# Side-chain edits in a nanobody designed against an anti-sigma F factor antagonist

The target is the anti-sigma F factor antagonist from Heliobacteriaceae.

Target sequence: MDIDRNGNALVVRLQGEIDLCAAEALRPRLDKEIERQKAKHLVFNLRGVDFIDSSGIGFILGRYKRVKALGGKVALAGPTRSVHRIIELSGMYKLMEGYANEVEALRALEGGKTG

Starting nanobody, numbered sequentially rather than by an antibody scheme: QVQLQESGGGLVQAGGSLRLSCTTSGFASSDYPMSWFRQAPGEEREFVGAIGLFGDSTDYADSVKGRFTISRDNAKNTFYLQMNSLKTEDTAVYYCAKGASLFRYRKESDLDYWGQGTQVTVSS

This is the structural model for those sequences.
Amino acid sequence: MDIDRNGNALVVRLQGEIDLCAAEALRPRLDKEIERQKAKHLVFNLRGVDFIDSSGIGFILGRYKRVKALGGKVALAGPTRSVHRIIELSGMYKLMEGYANEVEALRALEGGKTG
Amino acid sequence: QVQLQESGGGLVQAGGSLRLSCTTSGFASSDYPMSWFRQAPGEEREFVGAIGLFGDSTDYADSVKGRFTISRDNAKNTFYLQMNSLKTEDTAVYYCAKGASLFRYRKESDLDYWGQGTQVTVSS
Repeated sequence: MDIDRNGNALVVRLQGEIDLCAAEALRPRLDKEIERQKAKHLVFNLRGVDFIDSSGIGFILGRYKRVKALGGKVALAGPTRSVHRIIELSGMYKLMEGYANEVEALRALEGGKTG
Repeated sequence: QVQLQESGGGLVQAGGSLRLSCTTSGFASSDYPMSWFRQAPGEEREFVGAIGLFGDSTDYADSVKGRFTISRDNAKNTFYLQMNSLKTEDTAVYYCAKGASLFRYRKESDLDYWGQGTQVTVSS
């Protein structure tokens, strides 16, 4: 997991399989950075994610709820075909927008054209 | 610079068929949902159908289900609207449009770029 600040957004780059073990390991690290950096928005870069299960979905949703409660937005970037389908079937796109890549996700969060 | 250009419109008799094309440039069209909308004179633009990213899914307005088919050819940066069993109420200007995000495509506000439109006229 790689975490960078970009303007008002925190960019979280995930890799590999995001299952229960990964979610448990990643949660305290990401929660610490969200609090420390005080960025308004969050981008999950999923380009490197090969697999995600219900625990991985719950990990993202937990961060979504936290960011939304503070008035921020969460965007998803660059999912593979299989990950995109899992996100779609889980209903997660009803809560947060997806973009083809990290640059477009950041642009959407900063540009304000679509809100 | 994102561009979309429709073609293939024209005059056709009711019951006939017509195939519209939308040629795209300035983006990888396989990375976005792509929609067809239409606008009859004096009406709002209405959703006709869409194809999801990766080409795995299509969605259609109830008024065109079973008659219209959307497909894409990523090698040509083109997606198509095949219209069969055309009715006079299908007469409209047809627009292709690019999704602003990966999932939303049914409302005008979901699309960030539009083509200029192509006229389809269905005579009785």

All structures and effects on binding described here are computed predictions, not laboratory measurements.

## CDR1 and the middle of CDR3

The first mutant is p.Asp31Leu/p.Leu102Ser. In CDR1, Asp31 rests against target Ala100; in CDR3, Leu102 contacts target Pro79, Gly98 and Tyr99, with a backbone-to-backbone hydrogen bond to that glycine. Probably, the pair leaves the modelled binder holding the target far less tightly than the starting design. No reliable pose emerges. Loss of the nonpolar leucine is a plausible cause, but the two edits are not separated.

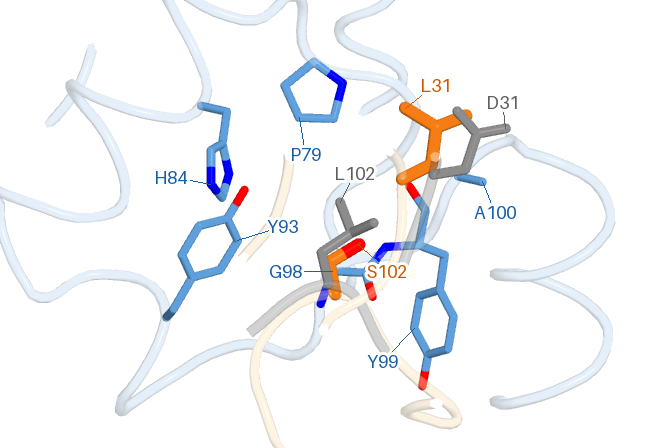
The p.Asp31Leu/p.Leu102Ser edits, with old side chains in gray, new ones in orange, and target residues including Pro79, Tyr99 and Ala100 in blue. Each close-up shows one of several predicted models, with close polar atoms joined by dashes; the text follows the consensus of the predictions, so the two can differ.

Mutant p.Ser101Asn/p.Leu102Met replaces the same leucine along with Ser101, which hydrogen-bonds to target Glu97 and lies against target Tyr99. With this pair, binding drops sharply, per the model. The binder cannot be placed with confidence, so no contacts show which edit is responsible.

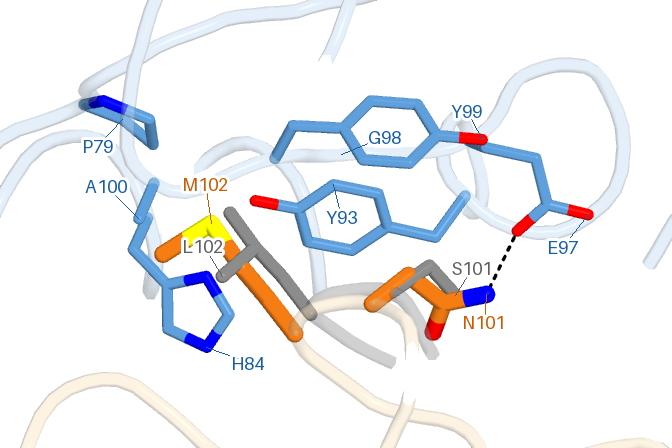
The p.Ser101Asn/p.Leu102Met edits near target Pro79, Glu97, Gly98 and Tyr99.

The edit p.Tyr32Asn removes a CDR1 ring that touches target Ala100 and hydrogen-bonds to target Glu104. It appears to impair predicted binding. Asn32 only grazes target Ala100 and is presumably too short to reach the glutamate. Contacts gained elsewhere, including a salt bridge from binder Lys98 to target Glu104, evidently do not compensate.

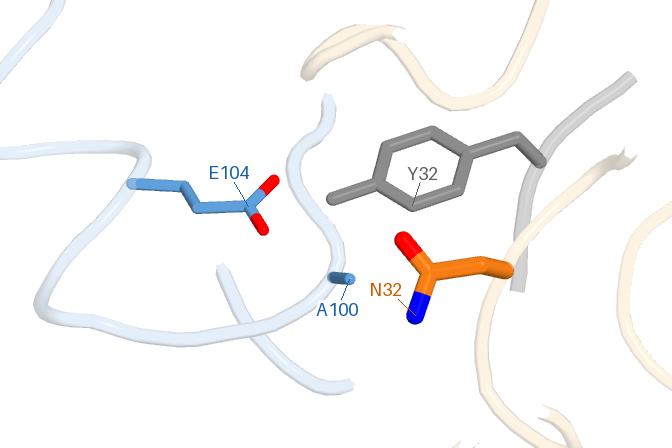
The p.Tyr32Asn edit beside target Ala100 and Glu104.

Mutant p.Ser101Asn changes only the serine that bonds to target Glu97. Probably, it leaves the binder less tightly bound in the model. No dependable pose results, though the longer amide may fit poorly where a small hydroxyl sat. The larger loss with p.Ser101Asn/p.Leu102Met suggests that methionine adds a cost in that pair.

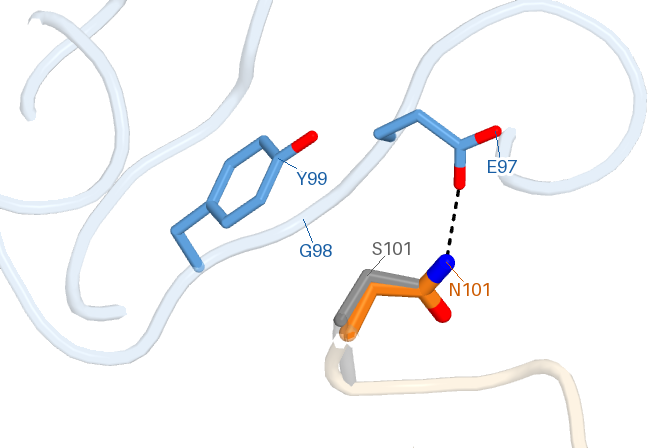
The p.Ser101Asn edit with target Glu97, Gly98 and Tyr99.

## CDR2 and the surface around target Ala100

In CDR2, p.Phe54Val replaces a residue that lies against target Thr80, Arg81 and His84 and makes a backbone hydrogen bond to that arginine. With valine, predicted binding falls steeply. The model settles on no trustworthy pose; a short, branched side chain likely cannot cover this patch as the ring does.

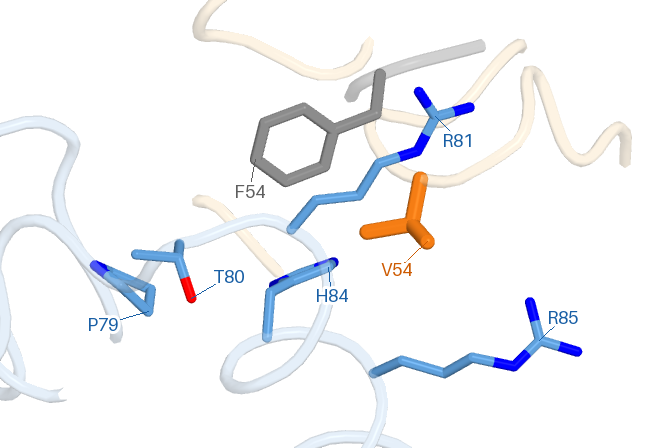
The p.Phe54Val mutant laid onto the earlier design's pose, near target Thr80, Arg81 and His84.

Mutant p.Asp31Met/p.Leu102Phe alters the aspartate on target Ala100 and the leucine on target Pro79, Gly98 and Tyr99. The pair appears to improve predicted binding, and this mutant becomes the incumbent, the design on which further edits are made. Met31 adds target Gly78. Phe102 keeps the leucine's contacts and backbone bond while reaching target His84, Tyr93 and Ala100. Broader nonpolar packing plausibly outweighs the loss of a salt bridge between binder Arg104 and target Glu97.

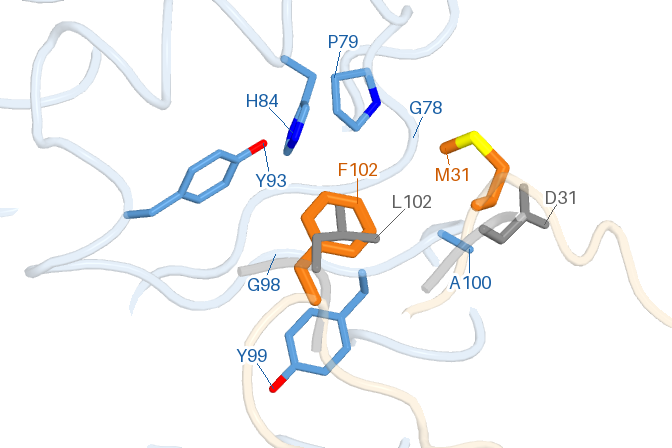
The p.Asp31Met/p.Leu102Phe edits among target Gly78, Pro79, His84, Tyr93 and Ala100.

Mutant p.Tyr32Ile/p.Arg104Gly replaces the tyrosine on target Ala100 and Glu104 and the CDR3 arginine that still touches target Glu97. Probably, these edits leave predicted binding much weaker than the incumbent's. Neither new residue keeps a stable contact with the target. Losing the tyrosine likely contributes, as with p.Tyr32Asn, and glycine may also loosen CDR3.

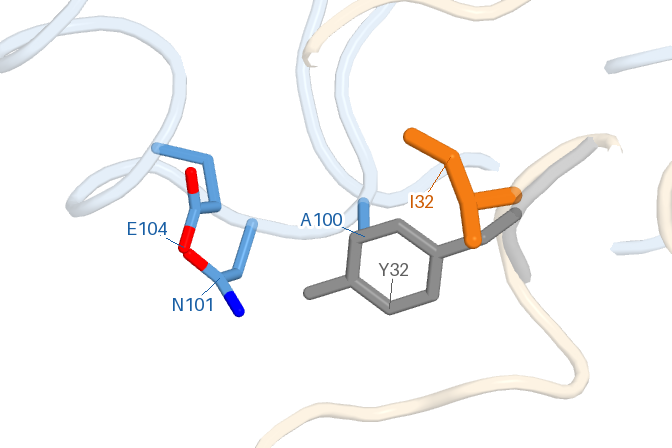
The p.Tyr32Ile edit with target Ala100, Asn101 and Glu104.

The edit p.Met34Leu changes a CDR1 residue that has no lasting contact with the target. Binding rises, per the model, and Leu34 joins Met31 and Phe102 in the incumbent. The leucine also stays off the target, while packing against target Tyr99 passes from binder Ser101 to binder Ala100. These contacts do not explain the gain; an indirect effect on loop shape is possible.

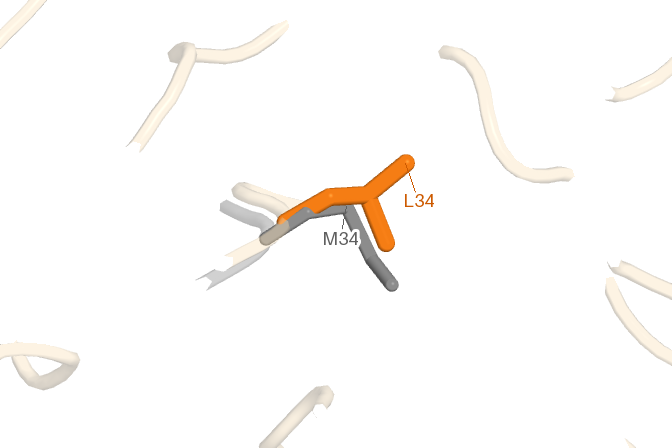
The p.Met34Leu edit, with no target residue close enough to be drawn.

Mutant p.Phe54Tyr/p.Asp110Trp adds a hydroxyl to the ring on target Thr80, Arg81 and His84, and replaces a CDR3 aspartate with no regular target partner. It appears to impair modelled binding. Tyr54 keeps target Arg81 and His84 and bonds to the arginine's backbone, but loses Thr80. Trp110 finds no partner. The hydroxyl may displace the ring, or the tryptophan may disturb CDR3.

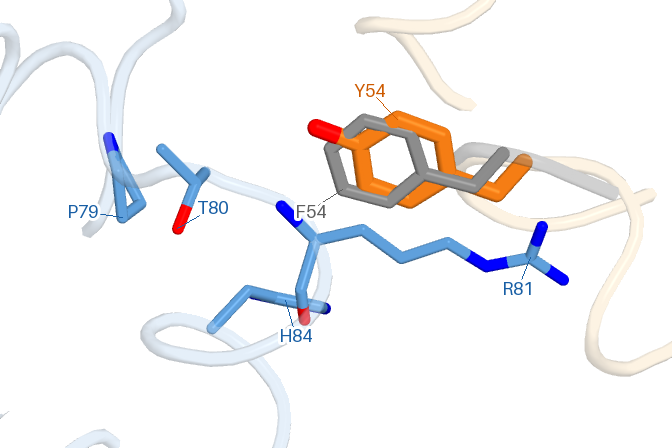
The p.Phe54Tyr edit against target Pro79, Thr80, Arg81 and His84.

## CDR3 and the surface around target Tyr93 and Gly98

Mutant p.Phe102Trp/p.Asp110Glu lengthens that same aspartate and enlarges the ring that contacts target Pro79, His84, Tyr93, Gly98, Tyr99 and Ala100. Probably, it leaves the binder far less tightly bound in the model. Trp102 newly reaches target Leu76, Ala77 and Ile87 and bonds to the backbone of target Tyr99, but gives up target Tyr93 and Ala100. The pose shifts, and the incumbent's salt bridge from binder Lys98 to target Glu104 breaks. The indole may be too large to fit without moving the binder.

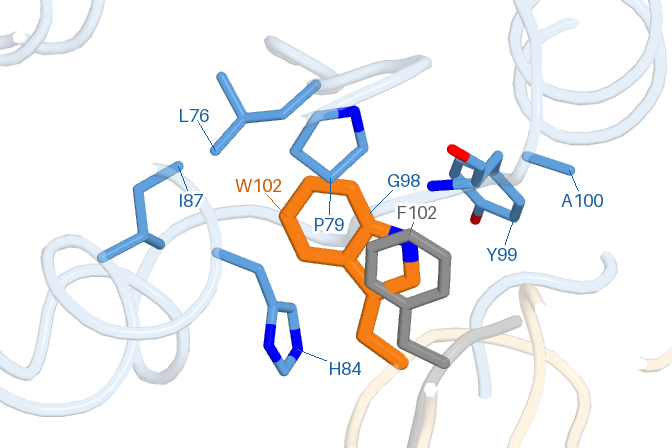
The p.Phe102Trp edit amid target Leu76, Pro79, His84, Ile87 and Tyr99.

The edit p.Ser101Thr adds a methyl group to the serine that hydrogen-bonds to target Glu97. With threonine, computed binding drops heavily, and no credible pose remains. Since threonine retains a hydroxyl and asparagine also fares poorly, the position seems to have little room for anything larger than serine.

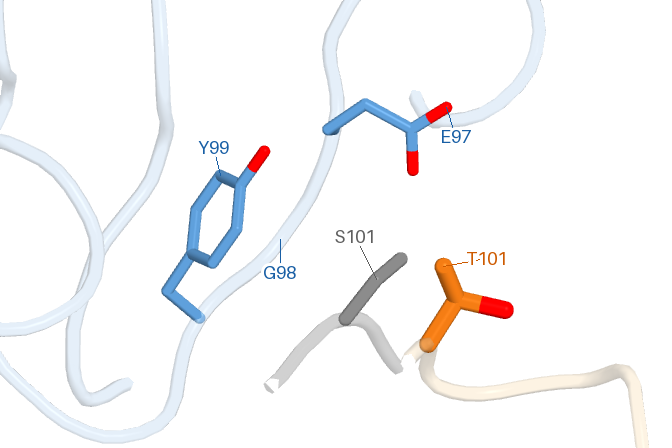
The p.Ser101Thr edit beside target Glu97, Gly98 and Tyr99.

Mutant p.Phe103Tyr modifies a ring that leans on target Tyr93. It appears to have essentially no effect on predicted binding, and the incumbent stands. Tyr103 keeps that contact, adds target His84 and hydrogen-bonds to target Glu88. The new bond may only repay the cost of stripping water from the two polar groups.

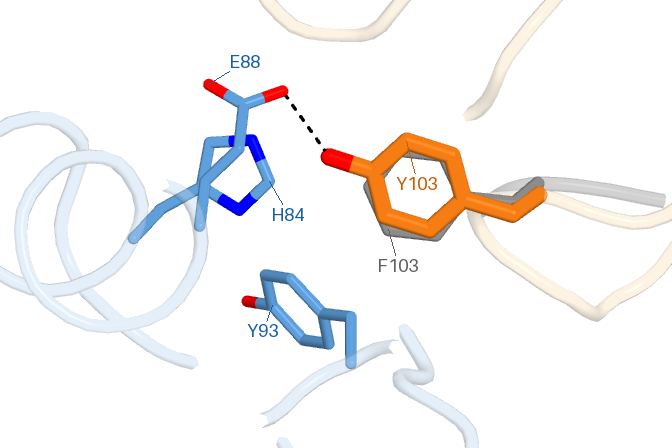
The p.Phe103Tyr edit with target His84, Glu88 and Tyr93.

Mutant p.Ala100Arg/p.Phe102Leu replaces binder Ala100, which sits against target Tyr99 and Glu104, and returns the ring spanning target Pro79, His84 and Tyr93 to leucine. Probably, the pair leaves modelled binding far weaker. Arg100 only brushes target Tyr99, Leu102 lacks the contacts with target His84, Tyr93 and Ala100, and binder Lys98 loses its salt bridge. Excess bulk at one site and reduced coverage at the other could both contribute.

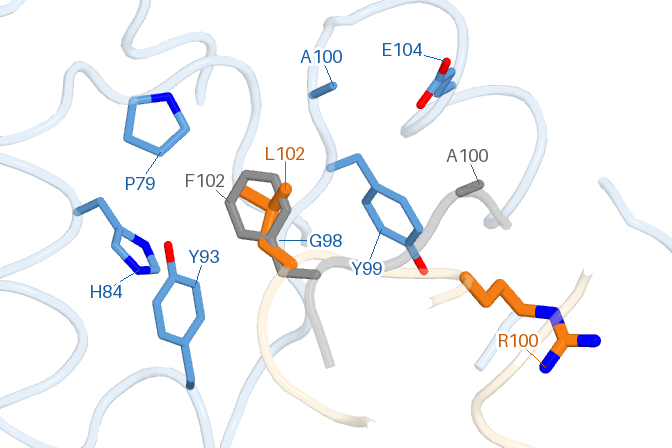
The p.Ala100Arg/p.Phe102Leu edits near target Pro79, His84, Tyr93, Tyr99 and Glu104.

The edit p.Phe103Gly removes the side chain resting on target Tyr93. Binding holds about steady, per the model, and the incumbent keeps Phe103. Gly103 makes only a glancing contact with target Glu97; binder Phe102 loses target His84, and binder Lys98 loses its salt bridge. The ring at 103 therefore seems dispensable, and a broken Lys98 bridge is unlikely by itself to explain the losses in other mutants.

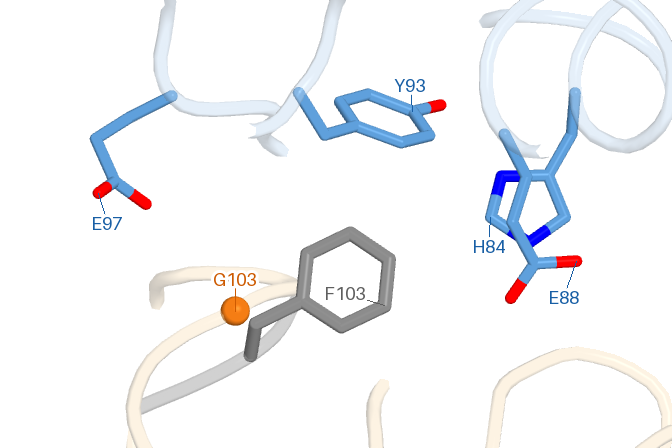
The p.Phe103Gly edit with target His84, Glu88, Tyr93 and Glu97.

Mutant p.Phe102Ile/p.Phe103Trp changes both binder rings that touch target Tyr93. It appears to impair predicted binding severely. Ile102 keeps the backbone bond to target Gly98 but loses target His84 and Ala100, while Trp103 meets target Tyr93 and Lys94. Given the tolerance at 103, the smaller, branched isoleucine is the likelier cause, although neither edit is tested alone.

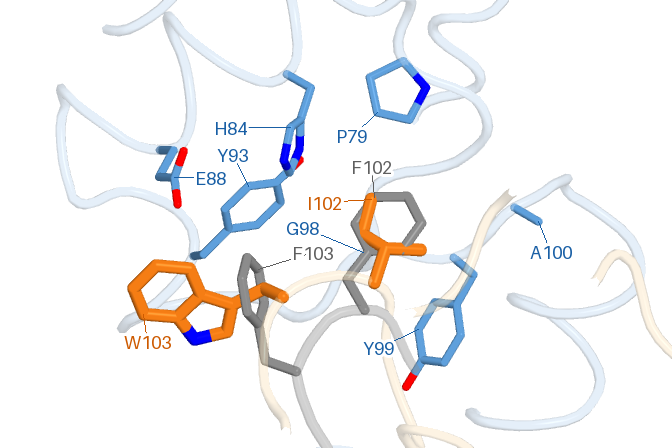
The p.Phe102Ile/p.Phe103Trp edits among target Pro79, His84, Glu88, Tyr93 and Tyr99.

The single edit p.Phe102Leu replaces the ring that spans target Pro79, His84, Tyr93 and Gly98 to Ala100. Probably, it leaves the binder holding the target much less tightly in the prediction. Leucine preserves the backbone bond but reaches neither His84 nor Tyr93 of the target. Binder Met31 also loses target Gly78, and binder Lys98 its salt bridge. This isolates Phe102 as a major contributor and suggests that it supplies much of the gain from p.Asp31Met/p.Leu102Phe.

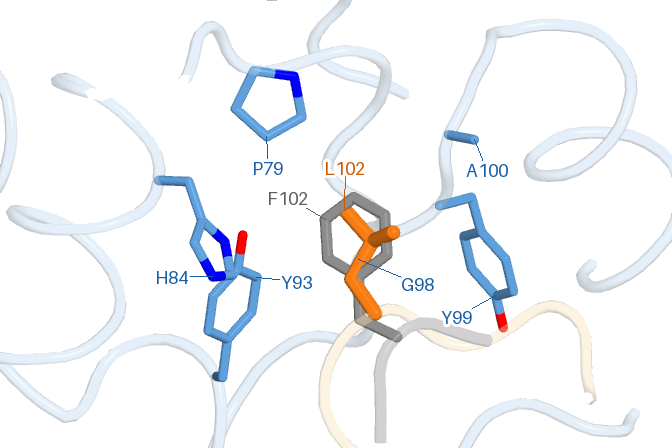
The p.Phe102Leu edit against target Pro79, His84, Tyr93, Gly98, Tyr99 and Ala100.

## The contacts around target Glu104

Mutant p.Ala100Lys puts a long, positive side chain in place of the binder alanine on target Tyr99 and Glu104. With lysine, predicted binding drops. Lys100 forms no salt bridge with the glutamate and scarcely meets the tyrosine, while binder Lys98 loses its own bridge and binder Phe54 loses target Thr80. As with arginine, the site seems to suit a small residue better than a complementary charge.

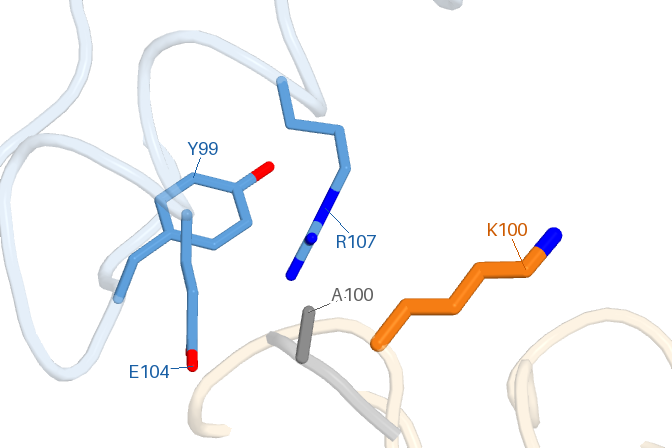
The p.Ala100Lys edit near target Tyr99, Glu104 and Arg107.

The edit p.Tyr32Phe removes the hydroxyl from the tyrosine that contacts target Ala100 and hydrogen-bonds to target Glu104. It appears to impair computed binding. Phe32 still lies against both residues but cannot make the hydrogen bond, which suggests that this bond contributes beyond the packing of the ring.

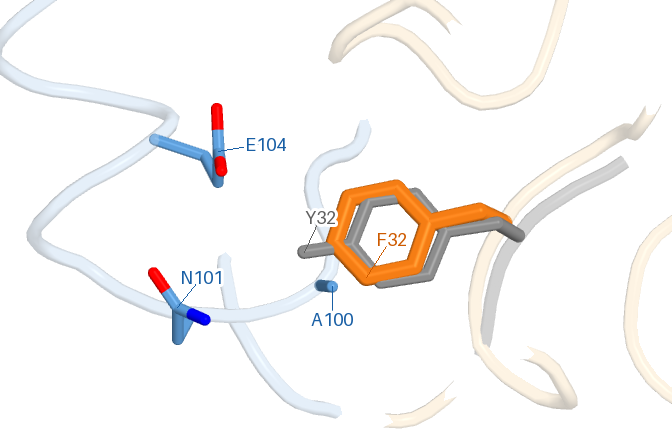
The p.Tyr32Phe edit beside target Ala100, Asn101 and Glu104.

## The interface as a whole

The best design is the incumbent carrying p.Asp31Met/p.Met34Leu/p.Leu102Phe. It is predicted to bind far better than the starting design, and its interface is modelled with confidence.

Final sequence: QVQLQESGGGLVQAGGSLRLSCTTSGFASSMYPLSWFRQAPGEEREFVGAIGLFGDSTDYADSVKGRFTISRDNAKNTFYLQMNSLKTEDTAVYYCAKGASFFRYRKESDLDYWGQGTQVTVSS

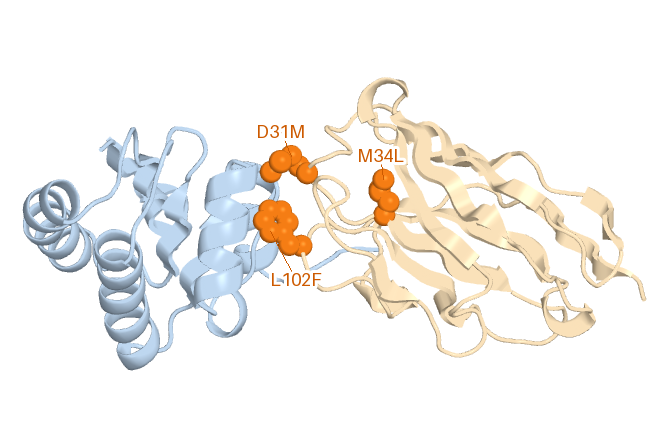
The whole final complex, with the target in pale blue, the binder in pale orange, and the side chains changed by p.Asp31Met/p.Met34Leu/p.Leu102Phe as orange spheres.

The predictions favor a binder built around three aromatic residues. Phe102 covers the target surface formed by Pro79, His84, Tyr93 and Gly98 to Ala100, and pairs its backbone with that of target Gly98. Phe54 covers target Thr80, Arg81 and His84. Tyr32 supplies both a ring against target Ala100 and a hydroxyl for target Glu104.

Beside Phe102, the predictions favor small binder residues: alanine at 100, and serine at 101 to bond with target Glu97. Leucine is preferred to methionine at binder position 34 despite making no direct contact, whereas the separate value of Met31 is unknown. Binder position 103 accepts phenylalanine, tyrosine or glycine about equally. The modelled salt bridges from binder Asp56 to target Arg81 and from binder Asp112 to target Lys113 remain untested.

The predictions argue against shrinking the binder's rings at 54 or 102, removing the hydroxyl at 32, enlarging Ser101, or placing a long basic side chain at 100. Tryptophan at 102 and tyrosine at 54 also look unfavorable, although each is seen only alongside an edit at 110. On this surface, a side chain of matching size and shape is expected to help more than one that simply adds bulk or charge.